A phenylalanine in a short loop between two strands is the landmark of this site on a DUF2147 domain-containing protein from Bacteroidota. The binder is a nanobody, numbered sequentially along its chain. Every structure and binding outcome here is computed, and none has been measured.

Target: MIGSKKLFLLLCILFCSTWTNAQTSITGIWNTGKENSIVEIYEDNGELFGKIISSDRAEVVGKINLRNLENKGDHWEGELFVFKRRSWYDVSIHEENDTLYLVISVGFFEKEVQWPRG

Starting nanobody: QVQLVESGGGLVQAGGSLRLSCAASGSTFSSYSFGWYRQAPGKERELVAAITSITGRTYYADSVKGRFTISRDNAKNTVYLQMNSLKPEDTAVYYCAAWRLFDRGVYWGQGTQVTVSS

Backbone model:
């Protein structure tokens, strides 16, 4: 006869394992498809950042290009630096099938870019 | 580049309805935001309604809120403006417009006349 404590522990394990996967879906290495630039999204002290870790443009390597990332449940919101425009833009990010979908917006103007996992 | 062709304009009595269509060809339809503008004789062209490319957010001028509905059908490469409860002051040439963040300029259709008689 299985005791109630063992059954409760099993249910808690199942609950916890499904809970943890959603919070890290956007971390990792991503290929921007532009100038062979690779971005790492990483956690530092509970905050997520994006950093260019390699690029054909040597002057951008090591720079932060994603900041102020906030988890909204089914996506992330923050800012993306667009080097061609030399400016930060509002961005919405979600991951699906090992691809980041980034929607850059200013008012009624939008643009989507896709970064496969790299 | 994208080419835009409006249709569905005409003469209608006040209180009536019309549906304008904007067929788009050329470039990828789904990447564009769209808007309907109107211009009455002797007046400046004004934005009436808009729908964003990726998120599908909508905008309506105060003068048409609750009466007009913008929509898009990506499968048919078509944008619609459903105009209900029409008033004589809605009389104008209606233009479809398309734009994208970071693109140069706005693409315009030829316009379609809407005339609302009292």
């Amino acid at each position: 006869m299985i005791g109630s404590k063992k059954l409760f522990l099993l249910l808690c394990i199942l609950f916890c394992s499904t809970w943890t996967n959603a919070q890290t879906s956007i971390t990792g290495i991503w290929n921007t498809g532009k100038e062979n630039s690779i971005v790492e999204i990483y956690e530092d002290n509970g905050e997520l950042f994006g950093k260019i870790i390699s690029s054909d443009r040597a002057e951008v390597v090591g720079k932060i290009n994603l900041r102020n990332l906030e988890n909204k449940g089914d996506h992330w919101e923050g800012e993306l630096f667009v080097f061609k425009r030399r400016s930060w833009y509002d961005v919405s990010i979600h991951e699906e099938n090992d691809t980041l979908y980034l929607v850059i917006s200013v008012g009624f103007f939008e643009k989507e870019v896709q970064w496969p996992r790299g | 580049q994208v080419q835009l062709v409006e249709s569905g304009g005409g003469l209608v009595q006040a209180g009536g309805s019309l549906r304008l269509s904007c067929a788009a060809s050329g470039s990828t339809f789904s990447s564009y935001s769209f808007g309907w503008y109107r211009q009455a004789p002797g007046k400046e062209r004004e934005l009436v309604a808009a729908i964003t490319s990726i998120t599908g957010r909508t905008y309506y001028a105060d003068s048409v809120k609750g009466r007009f509905t913008i929509s898009r059908d990506n499968a048919k490469n078509t944008v619609y403006l459903q105009m209900n409860s029409l008033k004589p002051e809605d009389t104008a040439v209606y233009y479809c417009a398309a734009w994208r963040l970071f693109d140069r300029g706005v693409y315009w259709g030829q316009g379609t006349q809407v005339t609302v008689s009292s």

That phenylalanine is target F108, and the nanobody's S33, L47, T52, Y59 and W99 gather around it. CDR2 meets target E110 on the following strand, while CDR3 lies across target I104, V106 and F109 and reaches toward R85. Each step mutates the working design, the best so far, and is judged against it.

L101->N, in CDR3, is predicted to weaken binding severely. The leucine lies against target I104, V106, F109, E110 and K111, and its backbone hydrogen-bonds to that of E110. With asparagine the complex cannot be modelled reliably, probably because a small polar amide is a poor partner for this largely hydrophobic patch.

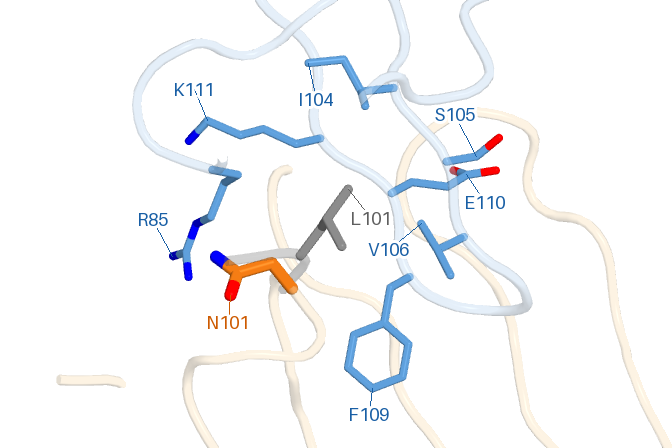
L101->N, laid onto the earlier pose near target I104, V106 and F109, with the old side chain gray, the new one orange and target residues blue. Only one of the repeated predictions is pictured each time, with dashes for its possible hydrogen bonds; a bond that most other predictions lack is treated as absent in the text.

T55->V, in CDR2, is predicted to be deleterious. The threonine hydrogen-bonds to target E110 through both backbone and side chain. Valine has nearly the same shape but no hydroxyl, and its binding mode is uncertain, which suggests that the polar contact matters.

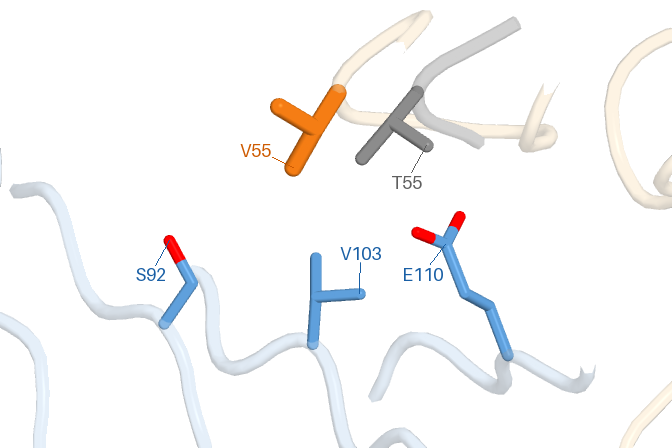
T55->V beside target S92, V103 and E110.

With T52->L + F102->Y, the nanobody is predicted to bind worse. In CDR2, T52 touches target F108 and hydrogen-bonds to E110. In CDR3, F102 sits among target V82, R85, Y89, I104 and K111, with a backbone hydrogen bond to R85. The pair removes one hydroxyl and adds another, but no dependable pose emerges and neither mutation can be singled out.

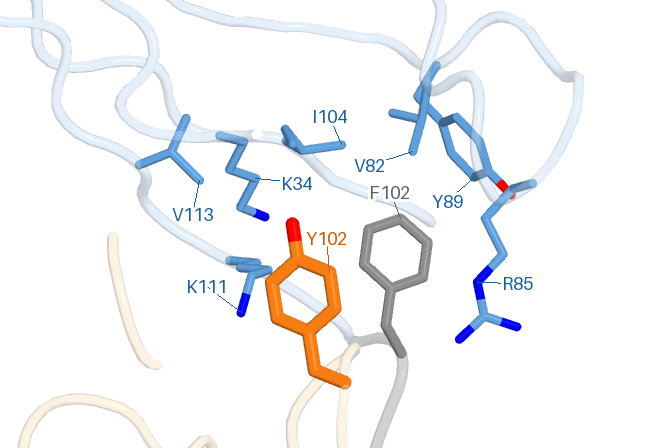
F102->Y, laid onto the earlier pose among target V82, R85, Y89, I104 and K111.

R57->G is expected to reduce affinity. This CDR2 arginine forms a salt bridge with target E110 and a hydrogen bond to the backbone of G107. Glycine can supply neither side-chain interaction, a likely reason why the variant has no well-defined placement.

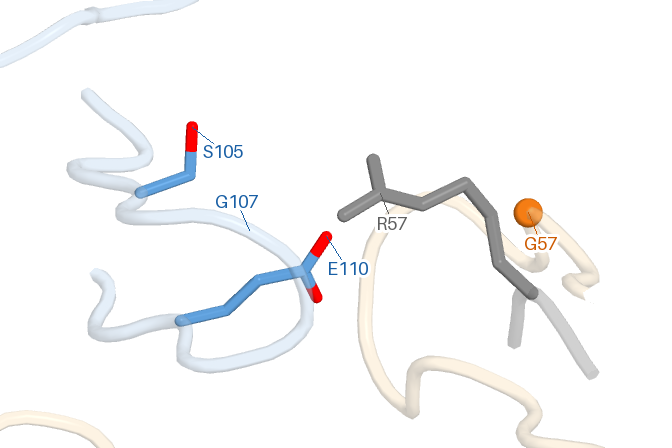
R57->G near target S105, G107 and E110.

The CDR3 pair W99->D + L101->N is predicted to diminish binding. The tryptophan rests against target F108 and F109 and hydrogen-bonds to the F108 backbone. Two hydrophobic side chains give way to small polar ones, and the pose becomes unreliable. Since L101->N is already unfavorable alone, this says little about the aspartate.

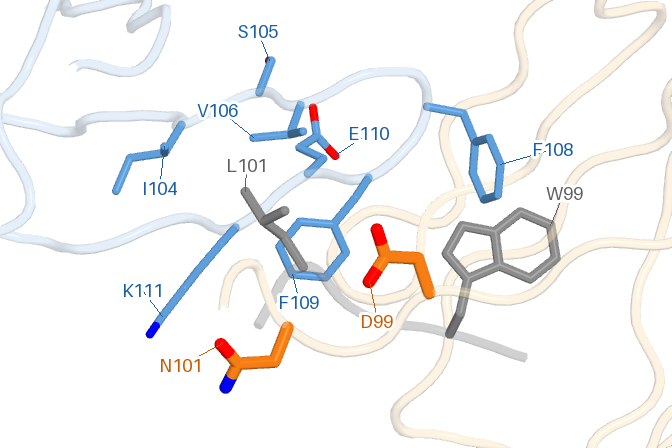
W99->D + L101->N facing target I104, V106, F108 and F109.

S33->F, in CDR1, is predicted to weaken binding. The serine hydrogen-bonds to the backbone of target F108. A phenyl ring cannot do that and may crowd the loop, although the modelled complex is too uncertain to show it.

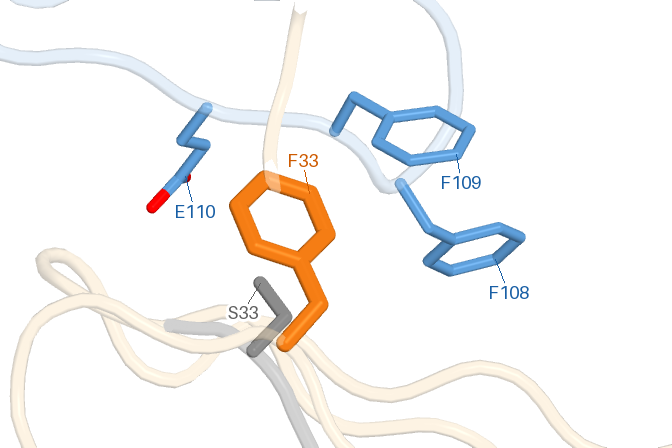
S33->F next to target F108, F109 and E110.

F34->M + S53->G is predicted to be beneficial, and the pair enters the working design. Binder position 34, in CDR1, has no consistent target contact before or after, and position 53, in CDR2, only grazes target E110 either way. Nearby, binder I54 gains contact with target K111, while L101 trades K111 for S105. The loops may settle differently, but the contacts neither explain the gain nor assign it to one mutation.

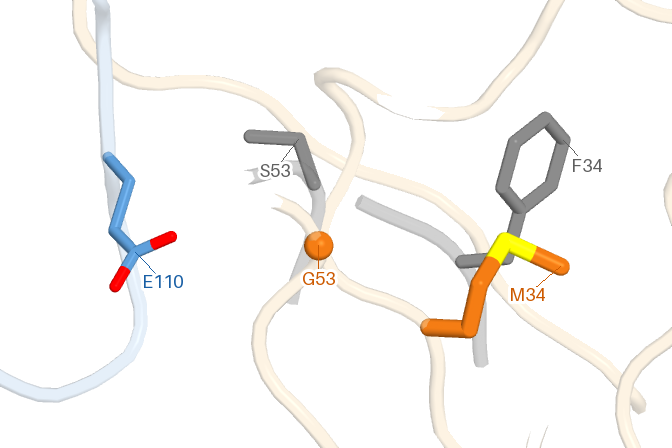
F34->M + S53->G, with target E110.

A50->L is expected to enhance affinity and is carried forward. The alanine, at the start of CDR2, makes no lasting contact, whereas leucine reaches target F108. Binder W99 stops leaning on that residue but keeps its hydrogen bond to the backbone. The longer aliphatic side chain plausibly gives the aromatic ring a better seat.

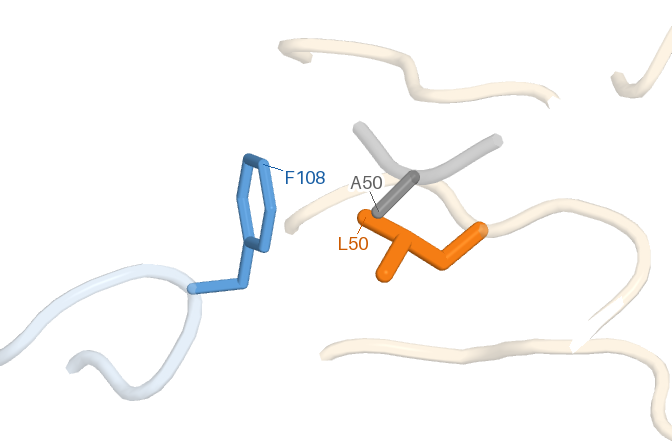
A50->L beside target F108.

For S33->N + W99->G, binding is predicted to be much worse. Both original side chains hydrogen-bond to the backbone of target F108, and the tryptophan also covers F109. The variant finds no convincing pose, perhaps because the loop's polar partners are disturbed together, though their shares cannot be separated.

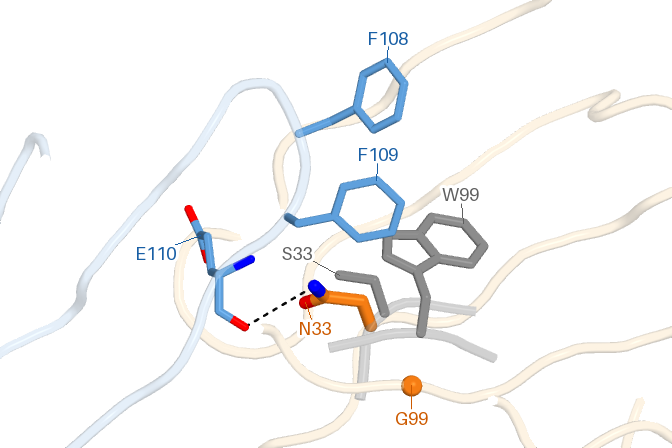
S33->N + W99->G near target F108, F109 and E110.

W99->H is predicted to be deleterious. Histidine keeps the contact with target F109 but loses the hydrogen bond to the F108 backbone. Its smaller ring presumably cannot place an NH where the indole does.

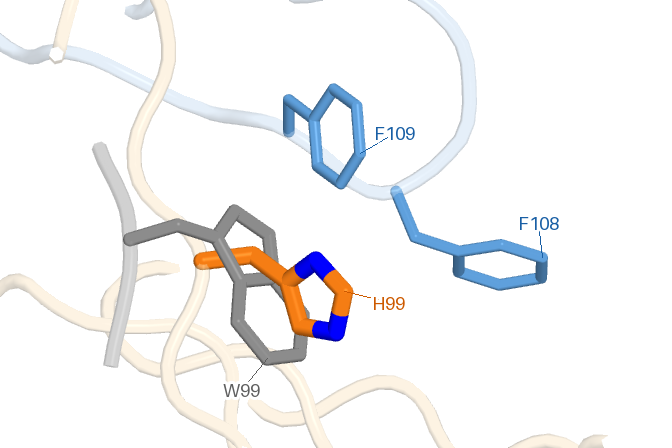
W99->H against target F108 and F109.

L101->I is expected to reduce affinity sharply. The leucine now contacts target I104, S105, V106, F109 and E110, and its isomer cannot be placed there with any certainty. Hydrophobicity alone seems insufficient: branching next to the backbone may spoil the fit or the main-chain pairing with E110.

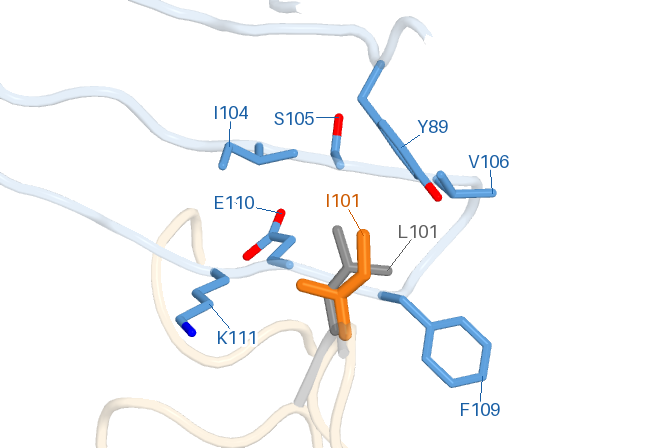
L101->I among target I104, S105, V106, F109 and E110.

W99->Y is predicted to diminish binding. Like histidine, tyrosine stays against target F109 but gives up the hydrogen bond to the F108 backbone. The position appears to need both an aromatic face and a donor with tryptophan's geometry.

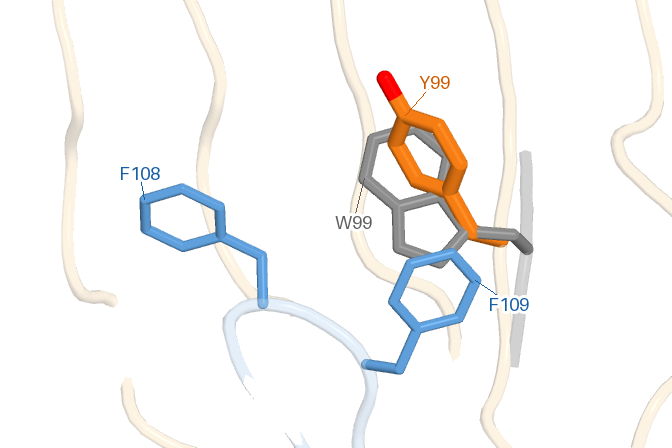
W99->Y against target F108 and F109.

T55->Y is predicted to be strongly deleterious. The ring lies against target S92 and V103, and the threonine's hydrogen bonds to E110 disappear. Binder W99 regains contact with target F108, but T52 loses it, and F102 loses both target V82 and its backbone bond to R85. As with valine, the lack of a small hydroxyl-bearing partner for E110 is a likely cause.

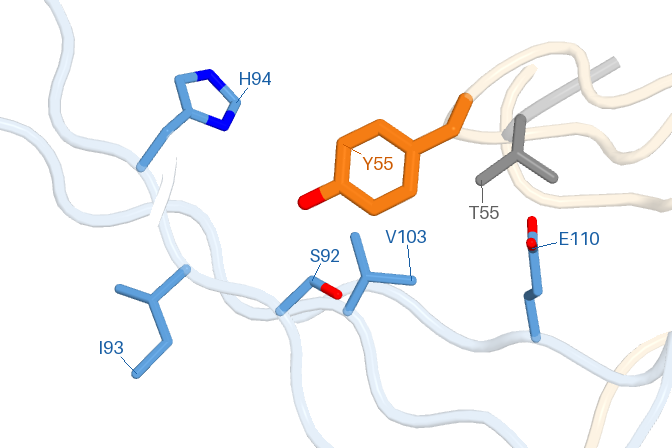
T55->Y near target S92, V103 and E110.

I54->V, in CDR2, is predicted to be neutral, so the working design keeps isoleucine. Valine retains target V103, E110 and E112 and the backbone hydrogen bond to E110, dropping only K111. That extra reach apparently contributes little.

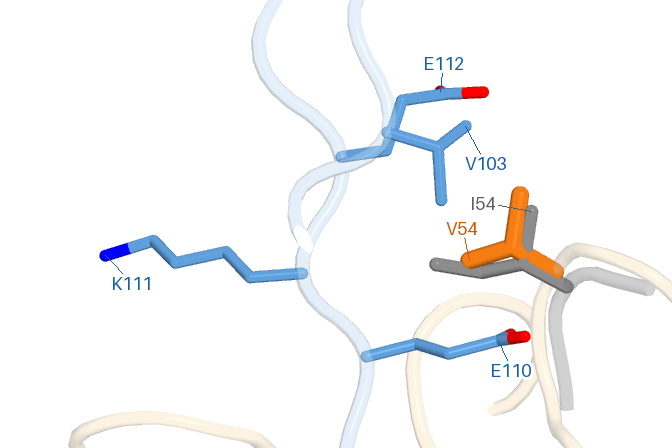
I54->V beside target V103, E110, K111 and E112.

With S33->T, binding is predicted to weaken. Threonine preserves the hydrogen bond to the backbone of target F108, but binder W99 loses its own bond there, T55 loses its backbone bond to target E110, and F102 leaves target V82. Even an added methyl seems enough to shift the interface, consistent with tight space at this position.

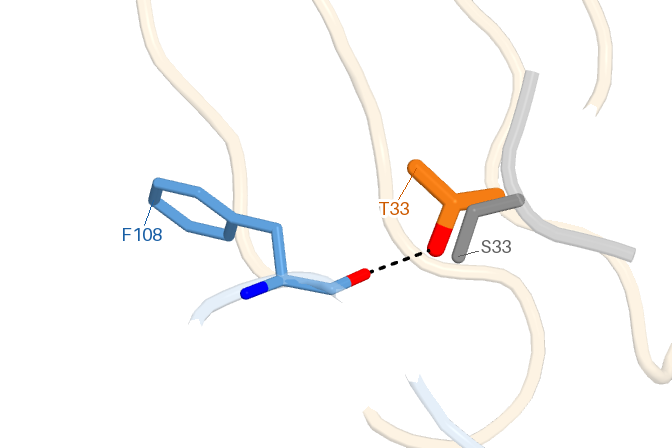
S33->T next to target F108.

S33->G + L101->Q is predicted to diminish binding greatly. Glycine removes the hydroxyl that bonds to the target F108 backbone, and glutamine brings an amide to the patch around target I104, V106 and F109. The modelling yields no trustworthy arrangement, and either mutation could be responsible.

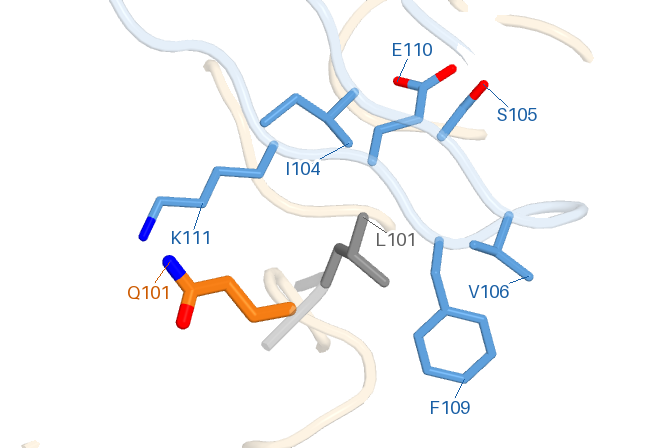
L101->Q, laid onto the earlier pose near target I104, V106 and F109.

The L101->M variant is predicted to bind far worse. Methionine keeps the leucine's contacts, including the backbone pairing with target E110, and also reaches Y89. However, neighboring binder F102 loses target I104 and its backbone bond to R85. The longer chain may displace that neighbor, again suggesting that leucine's particular shape matters.

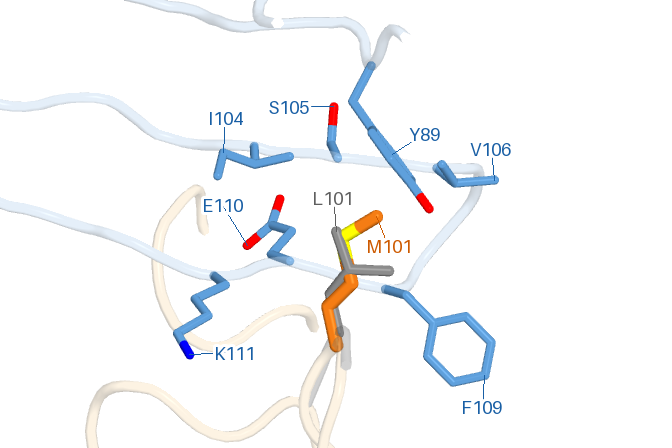
L101->M among target Y89, I104, V106, F109 and E110.

T52->H is predicted to weaken binding substantially. The threonine is tucked against target F108 and E110, and with histidine the binding mode is unresolved. The space may be too narrow for a larger side chain, which would also fit the earlier pair containing T52->L.

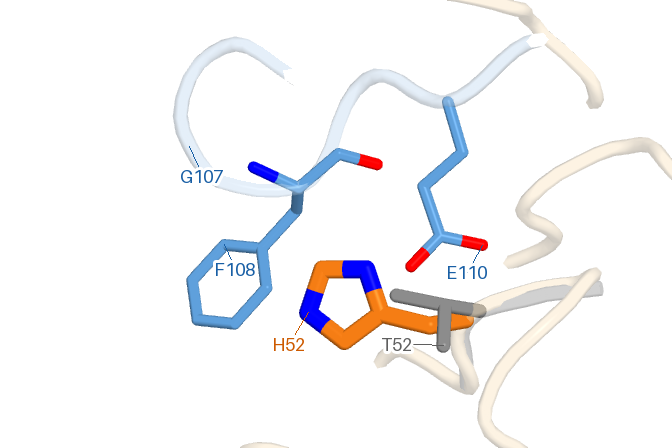
T52->H, laid onto the earlier pose near target G107, F108 and E110.

R100->Y, in CDR3, is predicted to boost binding and joins the working design. The arginine lies against target K111, putting like charges close together. Tyrosine keeps that contact and adds a hydrogen bond to the backbone of target E112, while binder L101 regains K111. The new bond and relief of charge repulsion may both help.

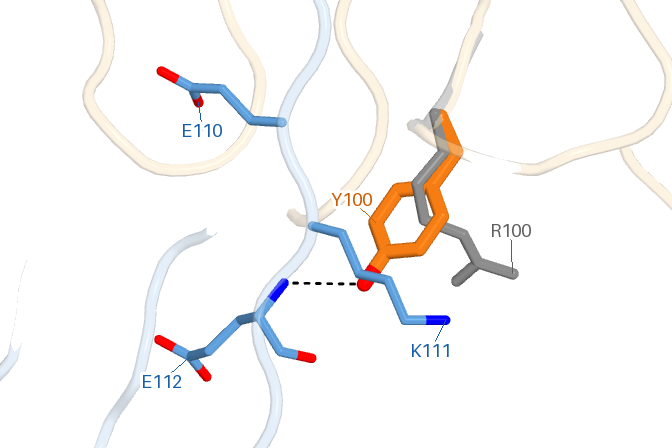
R100->Y beside target E110, K111 and E112.

The best design overall carries F34->M + A50->L + S53->G + R100->Y. It is predicted to bind far better than the starting nanobody, with moderate confidence in the modelled interface.

Final nanobody: QVQLVESGGGLVQAGGSLRLSCAASGSTFSSYSMGWYRQAPGKERELVALITGITGRTYYADSVKGRFTISRDNAKNTVYLQMNSLKPEDTAVYYCAAWYLFDRGVYWGQGTQVTVSS

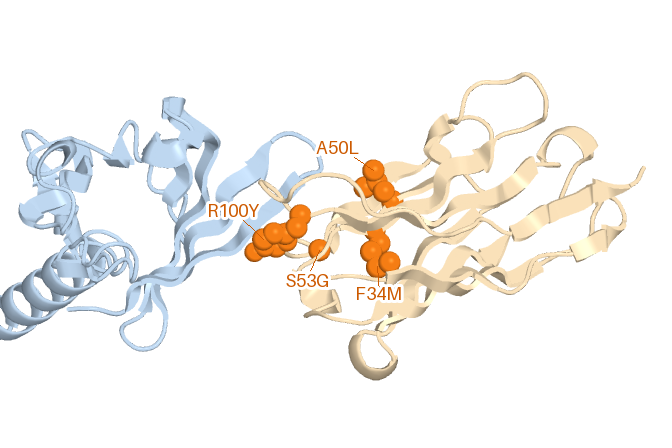
The final complex, with the target pale blue, the nanobody pale orange and the side chains that differ from the start as orange spheres.

For this target, the predictions favor a binder that encloses F108 and satisfies E110. Around target F108, that means leucine at binder position 50 alongside Y59, with a small serine at 33 and tryptophan at 99 bonding to the loop backbone. Around target E110, it means compact threonines at binder positions 52 and 55 and arginine at 57, while 54 accepts isoleucine or valine. In CDR3, leucine at 101 suits the target's I104, V106 and F109 patch, F102 lies toward target R85 and Y89, and tyrosine at 100 is preferred to arginine beside target K111. Binder M34 and G53 are favored as a pair, for unclear reasons. The changes to avoid are added bulk at 33, 52 or 55, loss of the polar partners of target E110, smaller aromatics at 99, and polar or even similarly hydrophobic replacements for the leucine at 101.